User: The target is small ribosomal subunit protein bS18 from Thermodesulfobacterium: MNDTLSIKRRFLTRKKVCKFCVDPNLKIDYKNPEILKPFLNEKGMIIHRKQTGTCAYHQRRLTTAIKRARIMALLPFVADIEME

The starting binder is an antibody Fv: VH: QVQLVESGGGVVRPGRSLRLSCAASGFTLWDSDMNWVRQAPGKGLEWVAYISWLGSSKYYRDSVKGRFTISRDDSKNTLYLQMNSLRTEDTAVYYCARARDIDSGGDIDESDKQVWGLGTTVTVSS VL: DIVMTQSPLSLSVTPGEPASISCRSSQSLVDSDGDNYLDWYLQKPGHSPQLLIYLASNRASGVPDRFSGSGSGTEYTLKISRVEAEDVGVYYCMQDGGTSATFGQGTKLEIK

Folding the sequences together gives this model.
Amino acid sequence: MNDTLSIKRRFLTRKKVCKFCVDPNLKIDYKNPEILKPFLNEKGMIIHRKQTGTCAYHQRRLTTAIKRARIMALLPFVADIEME
Amino acid sequence: QVQLVESGGGVVRPGRSLRLSCAASGFTLWDSDMNWVRQAPGKGLEWVAYISWLGSSKYYRDSVKGRFTISRDDSKNTLYLQMNSLRTEDTAVYYCARARDIDSGGDIDESDKQVWGLGTTVTVSS
Amino acid sequence: DIVMTQSPLSLSVTPGEPASISCRSSQSLVDSDGDNYLDWYLQKPGHSPQLLIYLASNRASGVPDRFSGSGSGTEYTLKISRVEAEDVGVYYCMQDGGTSATFGQGTKLEIK
Repeated sequence: MNDTLSIKRRFLTRKKVCKFCVDPNLKIDYKNPEILKPFLNEKGMIIHRKQTGTCAYHQRRLTTAIKRARIMALLPFVADIEME
Repeated sequence: QVQLVESGGGVVRPGRSLRLSCAASGFTLWDSDMNWVRQAPGKGLEWVAYISWLGSSKYYRDSVKGRFTISRDDSKNTLYLQMNSLRTEDTAVYYCARARDIDSGGDIDESDKQVWGLGTTVTVSS
Repeated sequence: DIVMTQSPLSLSVTPGEPASISCRSSQSLVDSDGDNYLDWYLQKPGHSPQLLIYLASNRASGVPDRFSGSGSGTEYTLKISRVEAEDVGVYYCMQDGGTSATFGQGTKLEIK
């Protein structure tokens, strides 16, 4: 039977987990760049899921939404100043 | 250096309101989950409220639900606690605290124990 | 709400001697991954709290190895193998899961 506590949220000492899996209010939407921006670094590159904890399913959705937001000019493309 | 500084405490009568602020410096709030924790005089620690990064989720202890509102303004690097309908049992020192990531891959968070604020005192008395 | 009960509430220890603090929860703190969502904090006199132990047994960065945590389910223990003067303060266990976080009542550690 269910001997495991239904612990779904950690407040002060969180384990790095997929934010989209644990937060039902957080929706991936290309029309909402405020949700997407934290997943881009200062150069505008998509941050790898290992750094954000995003699961593979949501990382795919996030990547698609970011690329679509870039096309719609809601987010910047990767900065050209990275040339060396 | 990483620092959290609370302000906005004071002495108020029951039923009144106060707004606490927690200013972050040395790090950016945008990717942090944040909490308020209080301590009544001579008493233990008591968790009050939590807000996720981006403000998408908020949680409160039952005794303050409906009266207190946690919020954040990432452009000002500041966390807030709006306290309405204050009661004498809300008298405490209020700390803000950044949630610690416990993942072994943390490069930025190794000194998380120093991201508690010093506290601001709220006294609710008639 | 998960109730956290500490024992003892006060502890007076001779320097160099061991100390042990117990924490009991009203519900199991084990999650679906098998982790125990129990943390230990120290609040030194005049200071803000600081994290000592997370997930029952892992020392936070900078915490001396004389501190150790153990336990599972509803029963947890913090041990200090040799108490030093800088260890004085109030120790709290805390569950960090569910819809709220809750602290124990605290255990005040003093030096004899």

Where is the site?

Reply: It takes in a largely basic loop-and-strand stretch from Arg9 to Lys16, along with Leu26 and helical residues such as Lys19, Ile35, Pro38, Phe39 and Thr52. Target residues carry no prefix, H: and L: mark the binder's heavy and light chains, and each chain is numbered sequentially. Every structure and binding outcome here is computed, not measured.

User: True or false: compared with the starting design, H:Ser56→Arg + H:Tyr59→Lys changes binding very little.

Reply: True, as predicted. The binder has no reliable placement on the target with or without these positive charges in CDR-H2, so there are no contacts to compare. The starting design remains the parent, the best design so far, on which the next trial builds.

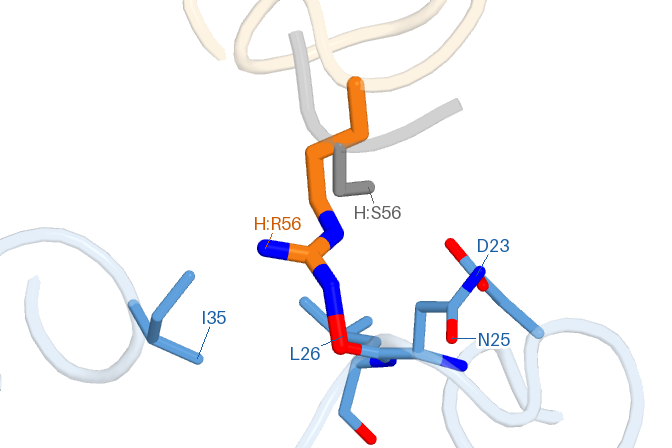
H:Ser56→Arg near target Asp23, Asn25, Leu26 and Ile35, with the old side chain gray, the new one orange and target residues blue. Each close-up shows one of several predicted models, with close polar atoms joined by dashes; the description keeps to bonds found in a majority of the models.

User: Will H:Ser57→Asn + L:Ser100→Arg let the binder engage the target more strongly?

Reply: No, about as strongly in the predictions. These replacements in CDR-H2 and CDR-L3 leave the binding geometry unresolved, and neither is kept.

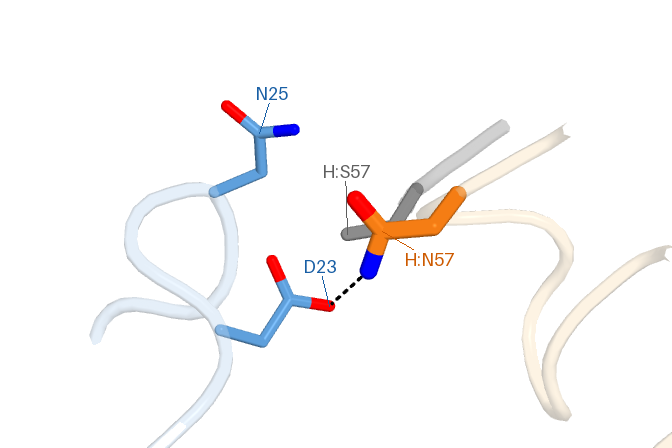
H:Ser57→Asn with target Asp23 and Asn25.

User: Tighter or looser binding after H:Tyr50→Phe + L:Asp35→Asn?

Reply: Neither, really, as modelled. Removing a hydroxyl from CDR-H2 and a charge from CDR-L1 still yields no trustworthy complex. The parent stays.

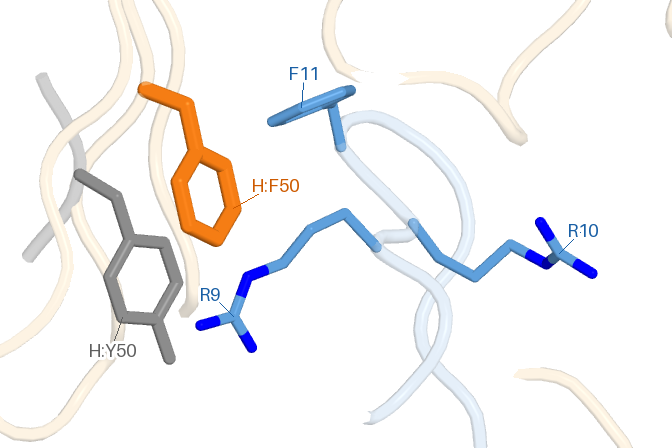
H:Tyr50→Phe with target Arg9, Arg10 and Phe11.

User: Would the binder bind better or worse after H:Asp31→Leu + H:Asp33→Tyr?

Reply: Better, by prediction. A defined pose emerges, with CDR-H1 resting H:Leu31 on Pro38 and H:Tyr33 against Arg14 and Lys19. Leucine plausibly suits proline's nonpolar ring, while tyrosine can lie along long basic side chains in a way a short aspartate cannot. Their separate contributions are unknown, and both enter the new parent.

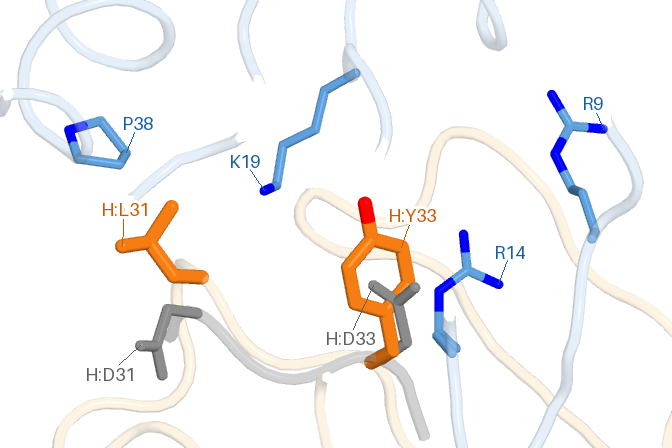
H:Asp31→Leu + H:Asp33→Tyr with target Arg9, Arg14, Lys19 and Pro38.

User: Is H:Tyr59→Met + L:Tyr37→Trp expected to be affinity-enhancing or affinity-reducing?

Reply: Expected to be enhancing. In CDR-H2, methionine keeps tyrosine's packing against Arg9 and Phe11 but gives up its hydrogen bond to Arg9. In CDR-L1, tryptophan extends the contact from Arg10 to Thr13 and Lys15, and elsewhere H:Leu31 reaches Phe39. Broader packing may outweigh the lost bond. The pair is carried forward.

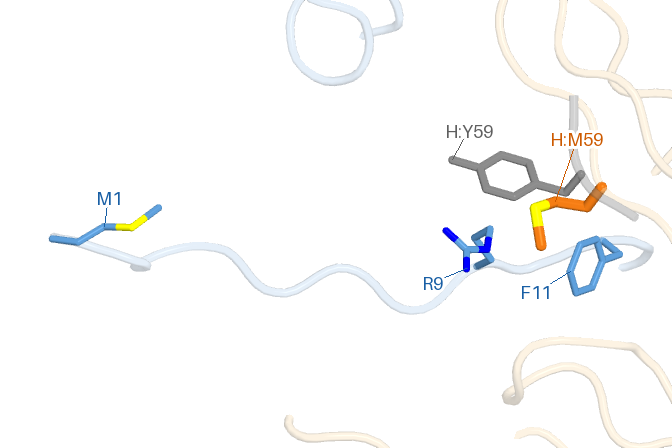
H:Tyr59→Met with target Met1, Arg9 and Phe11.

User: Characterise the binding outcome of H:Leu54→Phe + H:Ser56→Thr.

Reply: Impaired binding is predicted. In CDR-H2, H:Leu54 only grazes Leu26 and Ile35, whereas phenylalanine presses on both, plus Glu34 and Pro38. Threonine hydrogen-bonds to Asp23 where serine has no steady partner, and L:Trp37 gains Arg14. However, H:Leu31 loses Lys19 and Phe39, which may cost more than these additions return. The parent stays.

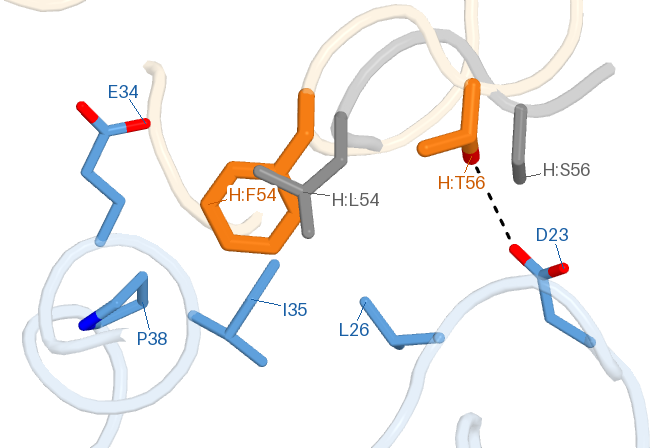
H:Leu54→Phe + H:Ser56→Thr with target Asp23, Leu26, Glu34, Ile35 and Pro38.

User: True or false: compared with the parent, H:Ser56→Thr alone changes binding very little.

Reply: True, according to the predictions. Threonine merely brushes Asp23. H:Leu54 settles against Ile35 and L:Trp37 against Arg14, while H:Tyr50 loses its hydrogen bond to Arg14 and H:Ile102 its packing with Thr13. The changes seem to balance, and the replacement is set aside.

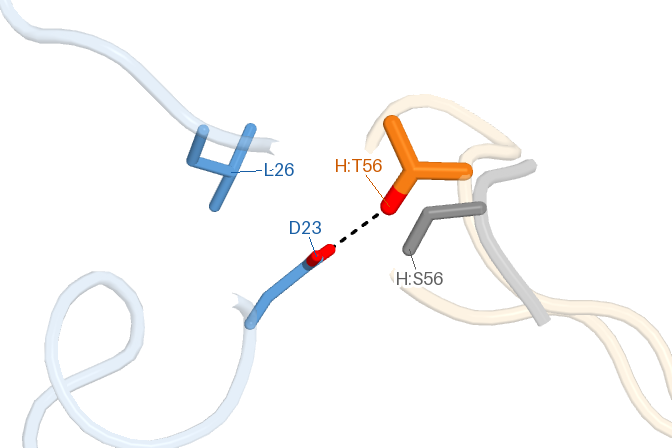
H:Ser56→Thr with target Asp23 and Leu26.

User: Will H:Leu54→Phe alone let the binder engage the target more strongly?

Reply: No, less strongly, as computed. The ring lies against Leu26, Ile35 and Pro38, making fuller contact than leucine, but H:Leu31 again loses Lys19 and Phe39. This points to phenylalanine as the cause of the pair's decline, perhaps because its bulk disturbs the neighbouring CDR-H1 fit. Leucine stays.

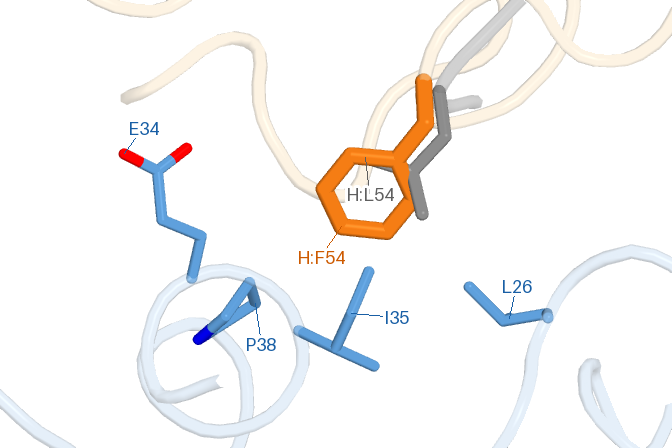
H:Leu54→Phe with target Leu26, Glu34, Ile35 and Pro38.

User: Tighter or looser binding after H:Leu31→Phe + L:Asp96→Tyr?

Reply: Much looser, in the predictions, and the pose becomes uncertain. In the parent, H:Leu31 sits against Lys19, Pro38 and Phe39. L:Asp96, in CDR-L3, touches Arg10 and Phe11 and hydrogen-bonds to the backbone of Phe11, Leu12 and Thr13. Tyrosine probably cannot reproduce that compact carboxylate's bonds, though either replacement could be responsible. Both are dropped.

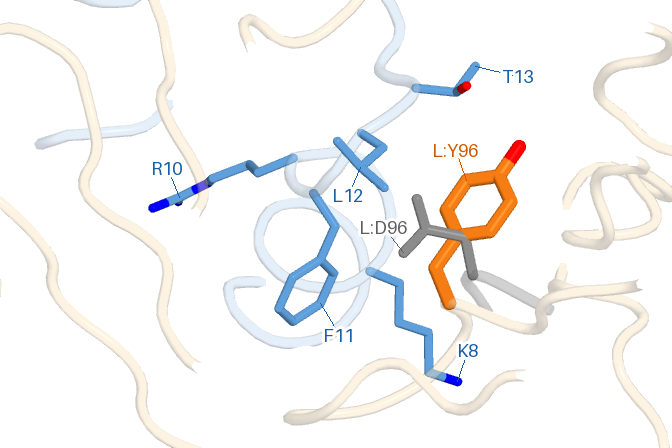
L:Asp96→Tyr with target Lys8 and Arg10 through Thr13.

User: Would the binder bind better or worse after H:Tyr50→Trp + H:Arg100→Met?

Reply: Neither; predicted binding is similar, although the pose shifts. H:Trp50 meets Arg10, replacing tyrosine's Phe11 packing and Arg14 hydrogen bond. In CDR-H3, H:Arg100 pairs its backbone with those of Leu12 and Arg14, whereas H:Met100 pairs with Phe11 and Thr13 and leans on Leu12. Other contacts rearrange too, suggesting that this target stretch can slip by one residue with no net gain. The parent stays.

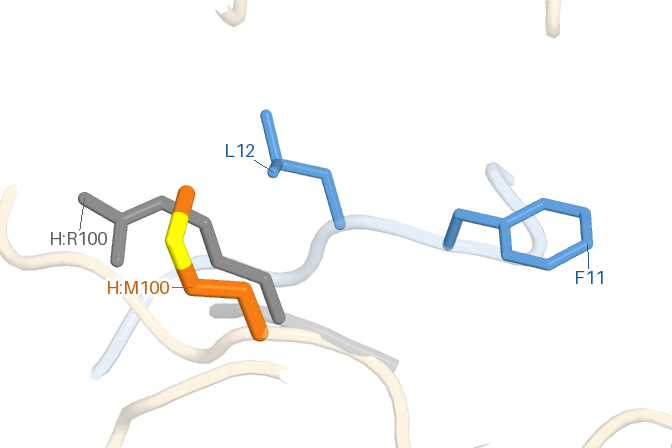
H:Arg100→Met with target Phe11 and Leu12, the old binder overlaid on the new pose.

User: Is H:Leu31→Lys + H:Tyr33→Arg expected to be affinity-enhancing or affinity-reducing?

Reply: Expected to be reducing, and no dependable pose remains. The parent's leucine and tyrosine together cover Arg14, Lys19, Pro38 and Phe39. Positive side chains there would likely repel the basic residues and match the nonpolar ones poorly. Neither is kept.

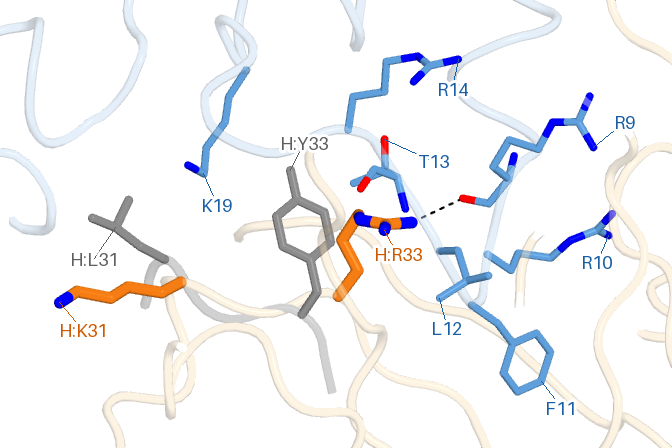
H:Leu31→Lys + H:Tyr33→Arg with target Arg9 through Arg14 and Lys19.

User: Characterise the binding outcome of L:Asp96→Trp + L:Ser100→Trp.

Reply: Severely impaired binding, as modelled, with no clear placement on the target. The carboxylate that holds the target backbone is gone, and L:Ser100, which just skims Phe11, becomes far bulkier. Lost hydrogen bonds and crowding in CDR-L3 are both plausible causes. The parent stays.

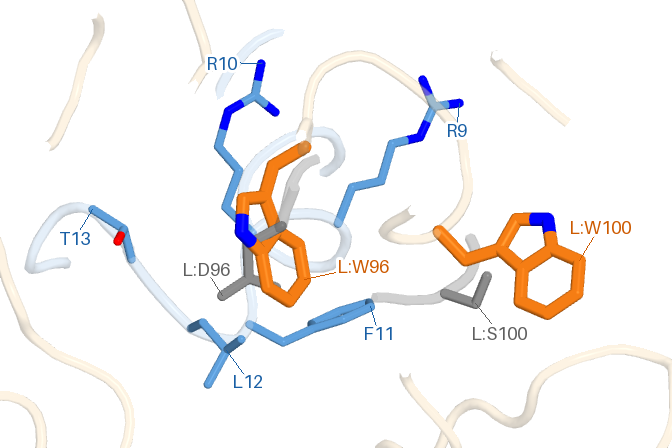
L:Asp96→Trp + L:Ser100→Trp with target Arg9 through Thr13.

User: True or false: compared with the parent, H:Tyr50→Phe + L:Thr99→Trp changes binding very little.

Reply: False; predicted binding deteriorates. H:Phe50 retains Phe11 but lacks the hydroxyl that bonds to Arg14. In CDR-L3, tryptophan trades threonine's faint Phe11 contact for packing against Thr4, and among other shifts H:Leu31 loses Phe39. Earlier trials lose that Arg14 bond without a net penalty, so it is an incomplete explanation. The pair is dropped.

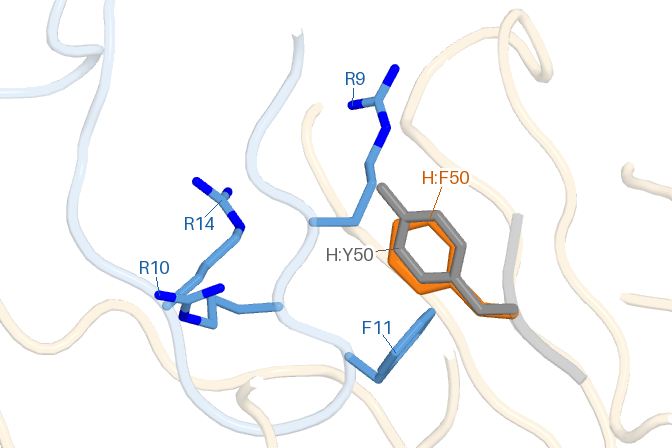
H:Tyr50→Phe with target Arg9, Arg10, Phe11 and Arg14.

User: Will L:Asp35→Ile + L:Gly98→Tyr let the binder engage the target more strongly?

Reply: No, it is predicted to engage less strongly. Isoleucine forfeits the CDR-L1 salt bridge to Lys15. In CDR-L3, glycine lightly touches Arg9 and Phe11, and tyrosine adds only glancing contact with Leu5 and Arg10. A charge pair seems to be lost for little return, and the parent stays.

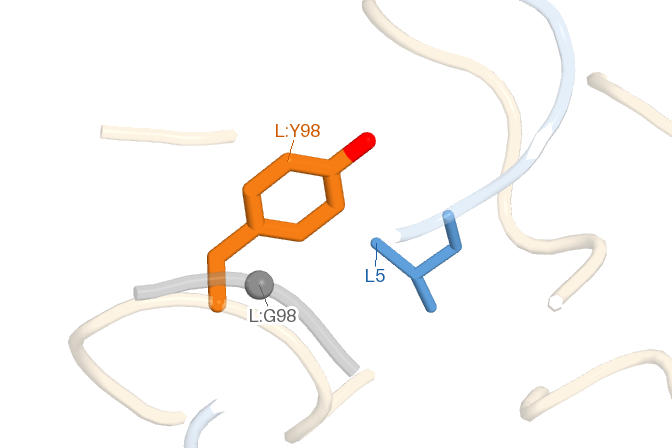
L:Gly98→Tyr with target Leu5.

User: Tighter or looser binding after H:Asp101→Glu?

Reply: Tighter, as computed. This CDR-H3 aspartate rests against Lys16, whereas glutamate sits at the edge of contact with Arg14, Lys16 and Lys19. The contacts alone do not explain the gain, though the longer side chain may position its charge better among these basic residues. This becomes the parent.

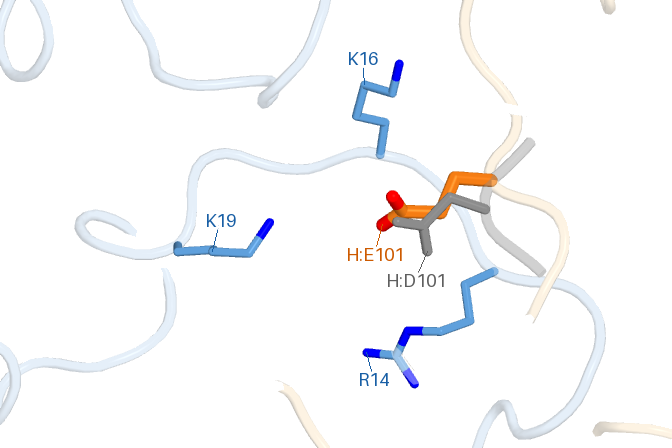
H:Asp101→Glu with target Arg14, Lys16 and Lys19.

User: Would the binder bind better or worse after L:Asp96→Ser + L:Ala101→Lys?

Reply: Far worse, the predictions suggest, and the pose is no longer defined. Serine is small, so bulk at L:96 is unlikely to be the trouble, but it probably cannot replace aspartate's bonds to the target backbone. Lysine also puts a long, charged side chain where alanine fits against Phe11. Either could matter, and neither is kept.

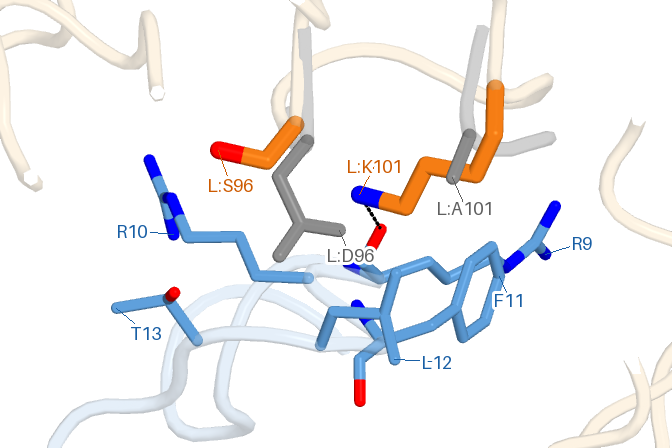
L:Asp96→Ser + L:Ala101→Lys with target Arg9 through Thr13.

User: Is H:Trp30→Gly + H:Ser56→Thr expected to be affinity-enhancing or affinity-reducing?

Reply: Expected to be enhancing. In CDR-H1, tryptophan's packing against Lys37 and Pro38 shrinks to glycine's marginal touch on Pro38. H:56 has no consistent partner before or after, while H:Glu101 now lies against Lys16. Threonine's neutral result in an earlier parent hints that glycine matters more, perhaps by letting the loop relax, but the contacts do not establish this. Both are carried forward.

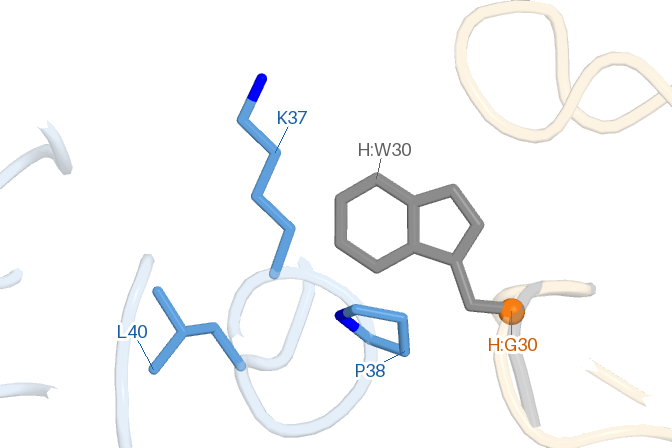
H:Trp30→Gly with target Lys37, Pro38 and Leu40.

User: Which design is best overall?

Reply: The predictions favor this one: VH: QVQLVESGGGVVRPGRSLRLSCAASGFTLGLSYMNWVRQAPGKGLEWVAYISWLGTSKMYRDSVKGRFTISRDDSKNTLYLQMNSLRTEDTAVYYCARAREIDSGGDIDESDKQVWGLGTTVTVSS VL: DIVMTQSPLSLSVTPGEPASISCRSSQSLVDSDGDNWLDWYLQKPGHSPQLLIYLASNRASGVPDRFSGSGSGTEYTLKISRVEAEDVGVYYCMQDGGTSATFGQGTKLEIK

It carries H:Trp30→Gly + H:Asp31→Leu + H:Asp33→Tyr + H:Ser56→Thr + H:Tyr59→Met + H:Asp101→Glu + L:Tyr37→Trp. Its predicted binding is far better than the starting design's, with moderate confidence in the interface.

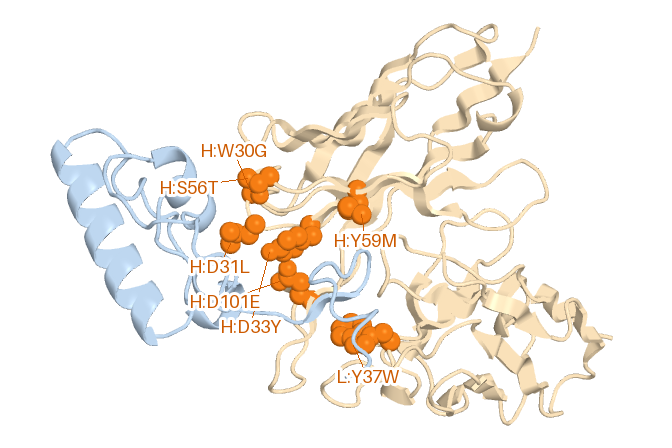
The whole final complex, with the target pale blue, the binder pale orange and side chains that differ from the start as orange spheres.

User: What does this target want from a binder?

Reply: The predictions favor holding the Arg9 to Lys16 stretch by both backbone and side chains. H:Arg100 and H:Ile102 pair backbone to backbone with it, while H:Asn35, H:Gln114 and L:Asp96 bond to its backbone through polar side chains. Phe11 is surrounded by H:Trp47, H:Tyr50, H:Met59 and the small L:Ala101, and the broad ring of L:Trp37 spans Arg10 and Thr13 through Lys15.

Acidic residues are favored around Lys15, which forms salt bridges with L:Asp31, L:Asp33 and L:Asp35, and around Lys16, met by H:Asp112 and H:Glu101. Yet this basic target does not call for acids everywhere. Near Lys19, the predictions prefer uncharged packing from H:Tyr33, H:Leu31 and H:Trp53, the latter two also covering Pro38 and Phe39.

They argue against phenylalanine at H:54 and, from paired replacements only, against positive charges at H:31 and H:33 or giving up the L:Asp35 salt bridge. Above all, they favor keeping L:Asp96, since every trial replacing it fares far worse, though always alongside another replacement. Extra bulk appears worthwhile only where it leaves the neighbouring contacts intact.